# Tuning a nanobody against an SDR family oxidoreductase

The target is an SDR family oxidoreductase from a Gemmatimonadota bacterium: MQGIAGRTILITGASRGLGAALAVAFGRAGARVAICARDGQALDAVAEAVVETGAVCYTRALDVRDEGKVEAWVRGAEQALGTPAVLVNNASALGPRVAIAEHDVAAWRETLDVNLTGAFLTSRAVLPFMLHRGDGVILNVSSGAAAPPRVEWGAYAVSKHALEGLSLNLAAELAGTGVRVNIVDPGAMRTEMRAAAYPTEDPAGVKLAAEVTGVFLWLAGDEAREVTGQRFRADEWAERRSSP

The starting binder is a nanobody: QVQLQESGGGLVQAGGSLRLSCAASGGIFSRNNMGWFRQAPGKEREFVAASIPSGGRTYYADSVRGRFTISRDNAKNTVYLEMNSLKPEDTAVYYCAADPPDDNVYGLNPDTAFWGQGTQVTVSS

The two are predicted to dock like this:
Amino acid sequence: MQGIAGRTILITGASRGLGAALAVAFGRAGARVAICARDGQALDAVAEAVVETGAVCYTRALDVRDEGKVEAWVRGAEQALGTPAVLVNNASALGPRVAIAEHDVAAWRETLDVNLTGAFLTSRAVLPFMLHRGDGVILNVSSGAAAPPRVEWGAYAVSKHALEGLSLNLAAELAGTGVRVNIVDPGAMRTEMRAAAYPTEDPAGVKLAAEVTGVFLWLAGDEAREVTGQRFRADEWAERRSSP
Amino acid sequence: QVQLQESGGGLVQAGGSLRLSCAASGGIFSRNNMGWFRQAPGKEREFVAASIPSGGRTYYADSVRGRFTISRDNAKNTVYLEMNSLKPEDTAVYYCAADPPDDNVYGLNPDTAFWGQGTQVTVSS
Repeated sequence: MQGIAGRTILITGASRGLGAALAVAFGRAGARVAICARDGQALDAVAEAVVETGAVCYTRALDVRDEGKVEAWVRGAEQALGTPAVLVNNASALGPRVAIAEHDVAAWRETLDVNLTGAFLTSRAVLPFMLHRGDGVILNVSSGAAAPPRVEWGAYAVSKHALEGLSLNLAAELAGTGVRVNIVDPGAMRTEMRAAAYPTEDPAGVKLAAEVTGVFLWLAGDEAREVTGQRFRADEWAERRSSP
Repeated sequence: QVQLQESGGGLVQAGGSLRLSCAASGGIFSRNNMGWFRQAPGKEREFVAASIPSGGRTYYADSVRGRFTISRDNAKNTVYLEMNSLKPEDTAVYYCAADPPDDNVYGLNPDTAFWGQGTQVTVSS
């Protein structure tokens, strides 16, 4: 928890799933939370859950592809809550589950724009604040789809590979500045969305919500101040902290 | 400028009840987010309850949910905190807070809120 209280945390894709869980977890840790997502009603419900932790929450309904609205959200969050300290790039689109050779071009562009360009736009918007302060962390939410090749995962798998590339290059460019960039693969815990659509759920995966959010809180806090350019799997991180 | 004045504090036995009031002046209160915070000696100020005019919503810290009730009387520009089943750990200075309305902000930001001077609540065992 150290290094989180009173800090301003920005989370994209926060209307459900991991993003919503992160908003609440950071609120409980004493952070000020700024959230965005396309679904304004679902976003407002998450903001109410954050208020119940005692935290203040800034909201904007937006699409991360919209450069102007992303800029306005970051400026608004800074003005309402204070200097951005943490950005979690969690917004993501699955896109079509098709072979690449048959992939619709517009859907391809959309998936890459959300998953890659959206993270670039939000990172670009927060970096001036973090660099001026000499402190900050960007956490990019990746996927297991970025590792092994998968048939008929289309632009999604490609976009997560690209997001990891963006993360590593940005971490290298920010070396020595006090601004960190790390990659988190939430693993099976994105199964809340998948469990609603996928009938074979792993009960261990579902009840590990604290393990999925815990790595983000740790990476955002003082214990990880030397950690940058690294990739974490939420389940492996949680096992190391629960196993001697 | 908005001014907030708390009243209703005092000494009470464990299990007892108190009602705190926060009267506002110098502004329009019907649209402000209003809330109560408390600070025990040697501890940081903590959230107790909030009343959000949009949708008539109220929020409570886990430690007080079911025991405390926040309400408002817009005609009197007053917010109340009804405290029941009081415990020694509820002993604190209770502060009223008001934050200007903003469609994009939920809750109260301690750095930007207007604060009252506080009223002492002491719960004896």

The target site includes a helix carrying acidic D44, E48 and E52 alongside nonpolar A47 and V51, then a loop leading into a strand from C57 to R60. Target R32 and A80 lie nearby. The nanobody meets this surface with its CDR2 and CDR3 loops and part of its framework.

All structures and outcomes here are a model's predictions, plausible but untested by experiment. Numbering is sequential along each chain, with no antibody scheme. Each variant mutates the template, the best nanobody so far.

## 1. Position 101

What does P to A at position 101, in CDR3, do?

Result: It is expected to help, and becomes the template. Neither residue keeps steady contact with the target, but binder F47 and Y106 both gain packing against target V51. Removing proline's rigid ring may let the loop settle differently.

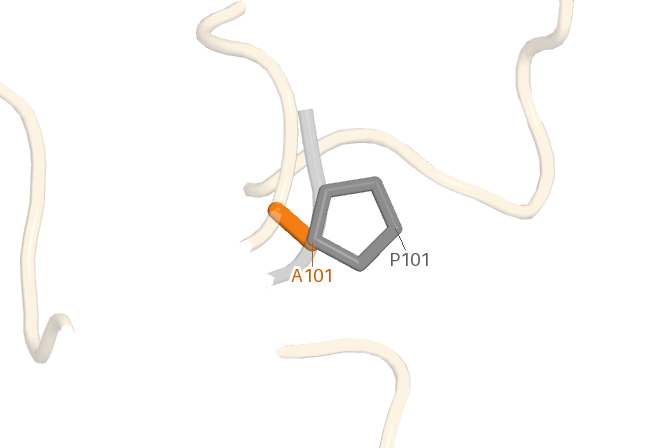
P to A at position 101, old side chain gray and new orange, with no target residue (blue in other close-ups) near enough to draw. Each close-up shows one of several predicted models, with close polar atoms joined by dashes; some don't hold up in repeat predictions, and the text doesn't count them.

## 2. Positions 57 and 59

How does CDR2 take R to Q at position 57 with Y to E at position 59?

Result: The variant ranks far lower. In the template, R57 grazes target D44 and E48, while Y59 rests against target E48 and V51. The model cannot place the variant reliably. Losing a positive charge and adding a negative one beside an acidic helix is a plausible cause, though the two effects cannot be separated.

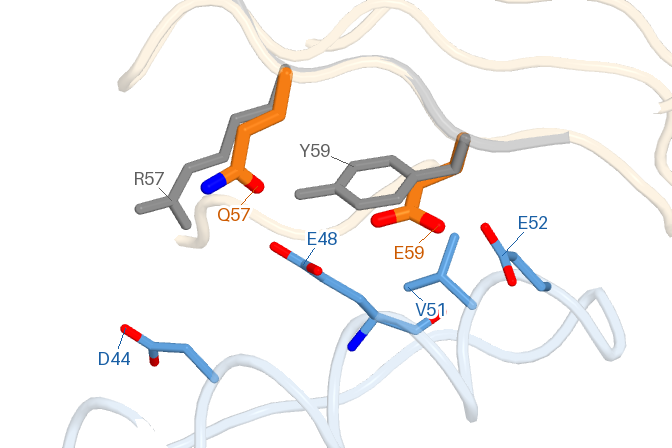
R to Q at position 57 and Y to E at position 59, overlaid on the template's pose beside target D44, E48, V51 and E52.

## 3. Position 109

What about N to R at position 109, in CDR3?

Result: The mutation is predicted to be beneficial and is kept. N109 lies against target V56, whereas R109 reaches target A80, and binder P110 gains contact with target R32. Arginine's length may matter more than its charge, since no salt bridge appears.

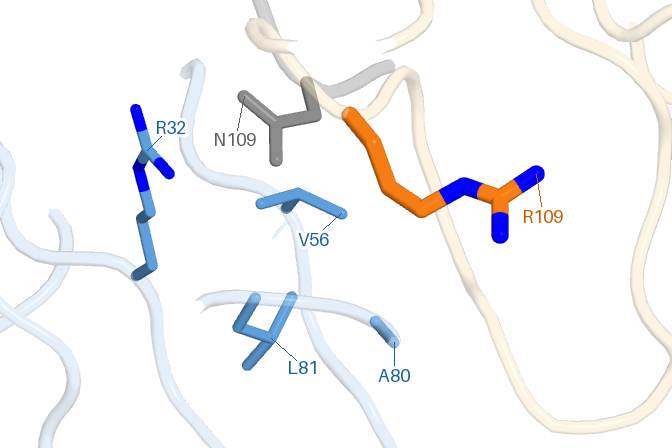
N to R at position 109, with target R32, V56, A80 and L81.

## 4. Positions 57 and 108

What follows from R to K at position 57 plus L to F at position 108, in CDR3?

Result: The pair ranks higher, and both join the template. Lysine preserves the salt bridge to target E48, and F108, like leucine, only brushes target V56. Binder D111 loses its salt bridge to target R32. These contacts do not explain the gain, and neither mutation can take sole credit.

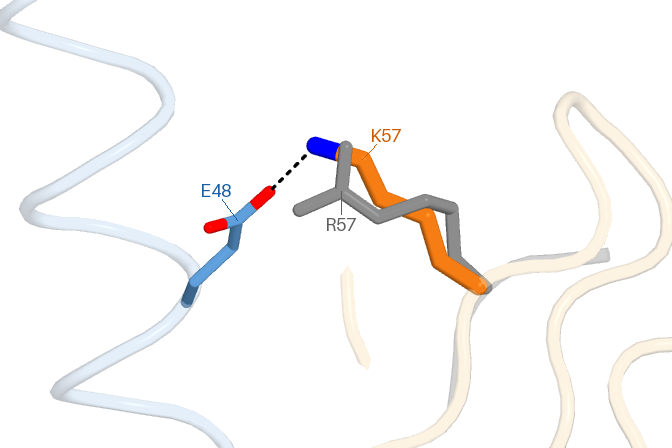
R to K at position 57, with target E48.

## 5. Position 107

How does G to I at position 107, in CDR3, fare?

Result: By the model, this variant is far less likely to bind. Glycine lightly touches target V51 and V56, and with isoleucine no dependable arrangement emerges. There may be no room for a branched side chain, or the loop may need glycine's backbone freedom.

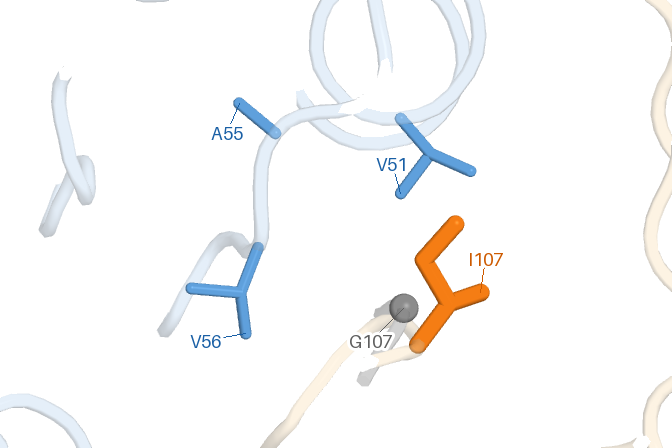
G to I at position 107, with target V51, A55 and V56.

## 6. Position 106

What happens with Y to A at position 106, also in CDR3?

Result: It is expected to hurt. Tyrosine hydrogen bonds to target D44 and nestles against target D44, A47, E48, V51 and T59, spanning helix and strand. Alanine retains only the backbone hydrogen bond to target C57. A new contact between binder V105 and target Y58 apparently cannot make up for the missing ring.

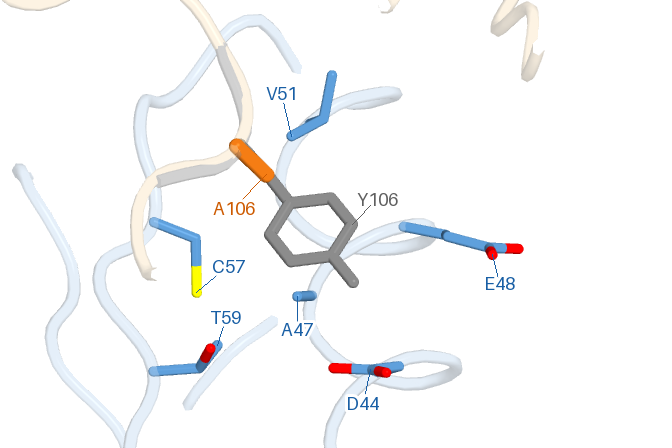
Y to A at position 106, with target D44, A47, E48, V51, C57 and T59.

## 7. Position 106

And Y to G at position 106?

Result: This is predicted to be strongly deleterious. As with alanine, the side-chain contacts vanish, the backbone bond to target C57 survives, and binder V105 meets target Y58. The contacts do not account for the larger drop, but glycine may leave the loop too flexible.

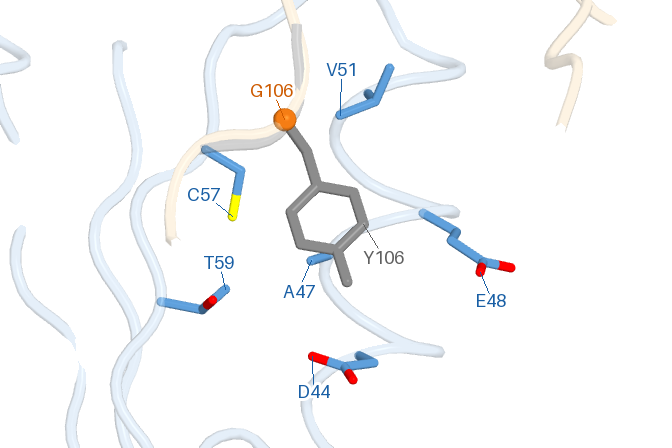
Y to G at position 106, with target D44, A47, E48, V51, C57 and T59.

## 8. Positions 55 and 106

What if G to L at position 55, in CDR2, accompanies Y to I at position 106?

Result: The pair is predicted to be neutral, so the template stays. I106 keeps the backbone bond and touches target A47 and V51, but loses tyrosine's other contacts. Where glycine had no steady partner, L55 leans on target D44 and E48. Binder R109 adds contact with target V56, and binder D111 again bridges to target R32. These gains may offset the loss of tyrosine.

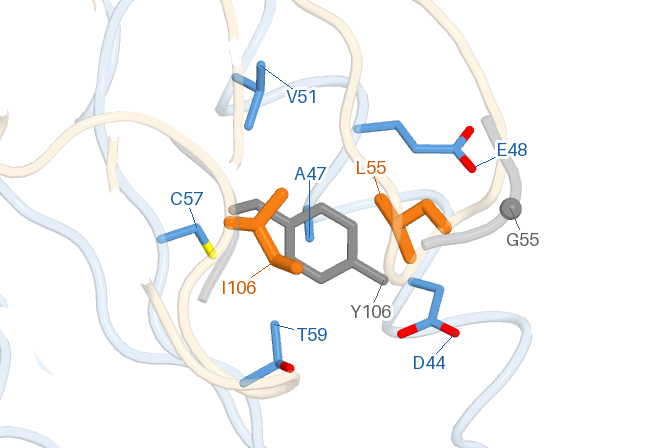
G to L at position 55 and Y to I at position 106, with target residues including D44, A47, E48 and V51.

## 9. Positions 53 and 106

How about P to V at position 53, in CDR2, with Y to R at position 106?

Result: The variant ranks lower. R106 forms a salt bridge with target D44, touches target A47 and keeps the backbone bond, but gives up target E48, V51 and T59. Position 53 has no steady contact either way. Binder N104 and V105 gain contacts with target R60 and Y58, respectively. Charge pairing may be a poor substitute for the ring, although V53 could also contribute.

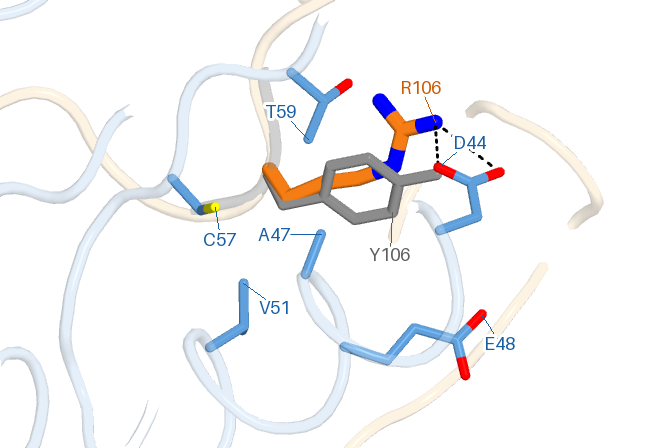
Y to R at position 106, with target D44, A47, E48, V51, C57 and T59.

## 10. Position 59

What does Y to F at position 59 change?

Result: It ranks about level with the template and is not adopted. Phenylalanine loses the hydrogen bond to target E48 but still covers target E48, V51 and E52. This suggests that the ring matters more here than the hydroxyl.

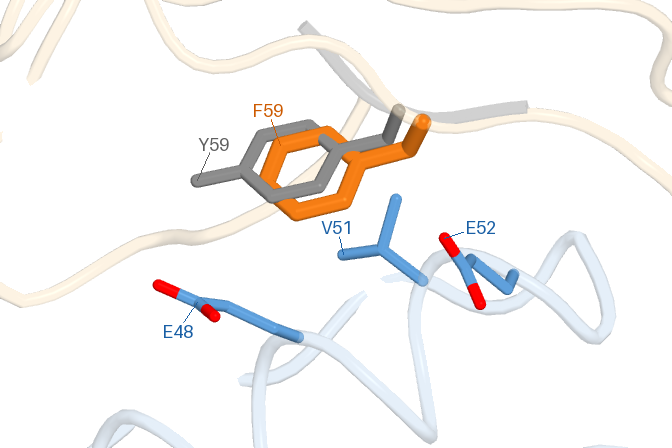
Y to F at position 59, with target E48, V51 and E52.

## 11. Position 106

Where does Y to D at position 106 lead?

Result: It is expected to hurt badly. Tyrosine's contacts across helix and strand give way to a complex the model cannot settle on. Aspartate is probably too short to fill the space, and target D44 and E48 may repel it.

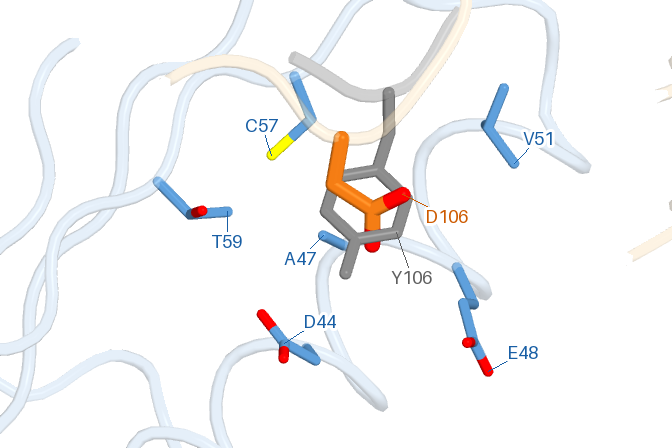
Y to D at position 106, overlaid on the template's pose near target D44, A47, E48 and V51.

## 12. Positions 99 and 106

How does CDR3 respond to D to E at position 99 with Y to I at position 106?

Result: This variant ranks far lower. Neither residue at 99 steadily touches the target, and I106 holds only target V51 and the backbone bond. Binder Y59 loses target V51, binder P110 loses target R32, and binder R109 shifts from target A80 to V56. Since I106 also appears in the neutral variant 8, E99 may disturb the loop, L55 may have compensated there, or both.

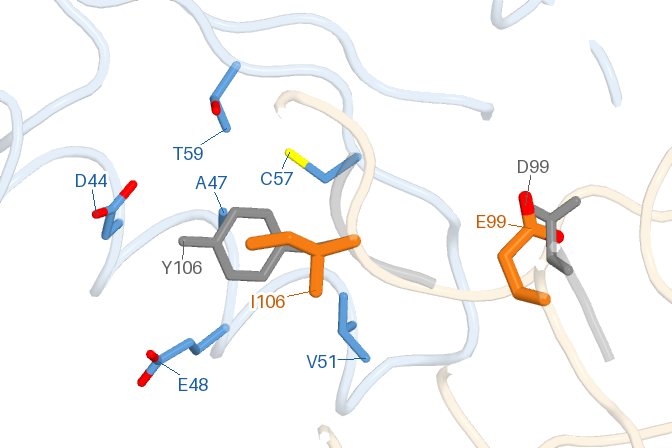
D to E at position 99 and Y to I at position 106, with target residues including D44, V51 and C57.

## 13. Positions 106 and 109

What comes of Y to G at position 106 plus R to K at position 109?

Result: The model finds binding much less likely. The template's Y106 spans helix and strand and its R109 touches target A80, but the variant has no trustworthy placement. G106 alone already ranks far lower, so this says little about lysine.

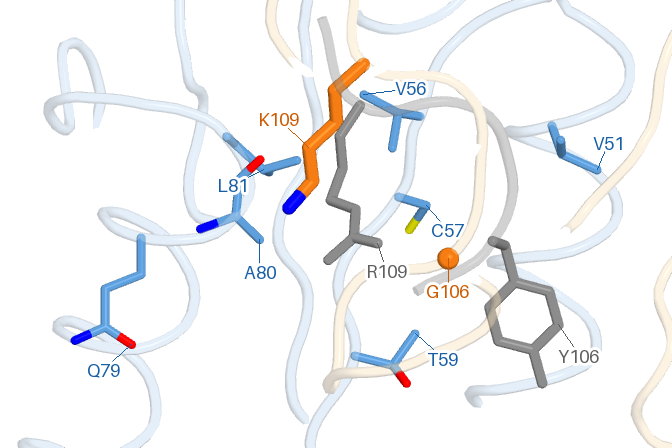
Y to G at position 106 and R to K at position 109, overlaid on the template's pose near target V51, V56, C57 and A80.

## 14. Position 104

What is the effect of N to I at position 104, in CDR3?

Result: It is predicted to be strongly deleterious. Both residues lie against target Y58 and pair backbones with target T59. The variant even adds a backbone hydrogen bond to that threonine, and binder V105 meets target Y58. The contacts leave the drop unexplained.

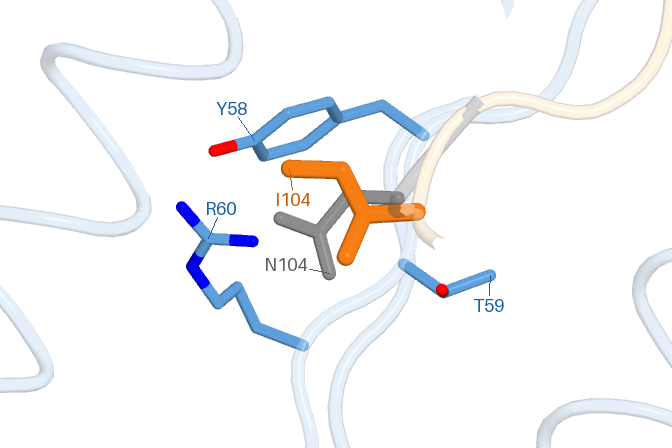
N to I at position 104, with target Y58, T59 and R60.

## What this target wants

The best design is variant 4, which ranks far above the start. It carries R to K at position 57, P to A at position 101, L to F at position 108 and N to R at position 109.

Its sequence is: QVQLQESGGGLVQAGGSLRLSCAASGGIFSRNNMGWFRQAPGKEREFVAASIPSGGKTYYADSVRGRFTISRDNAKNTVYLEMNSLKPEDTAVYYCAADPADDNVYGFRPDTAFWGQGTQVTVSS

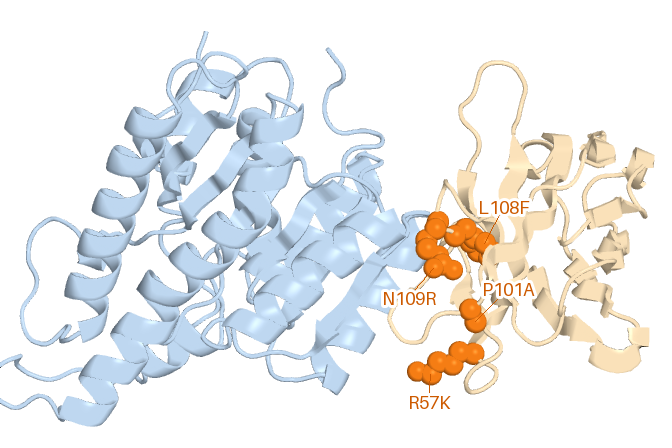
The final complex, target pale blue and binder pale orange, with side chains that differ from the start as orange spheres.

The predictions favor a CDR3 that pairs its backbone with the target strand through N104 and Y106, with the tyrosine also reaching across to the helix. Along that helix they favor an aromatic ring at binder position 59, either Y or F, and positive partners for the acids: binder K57 for target E48 and binder R65 for target E52. The binder's F47 covers target V51, E52 and G54, while its long R109 and neighboring P110 meet target A80 and R32.

The model disfavors small or acidic residues at binder position 106, isoleucine in place of N104 or G107, and the combined loss of the charge at 57 and the ring at 59 in exchange for a more acidic CDR2.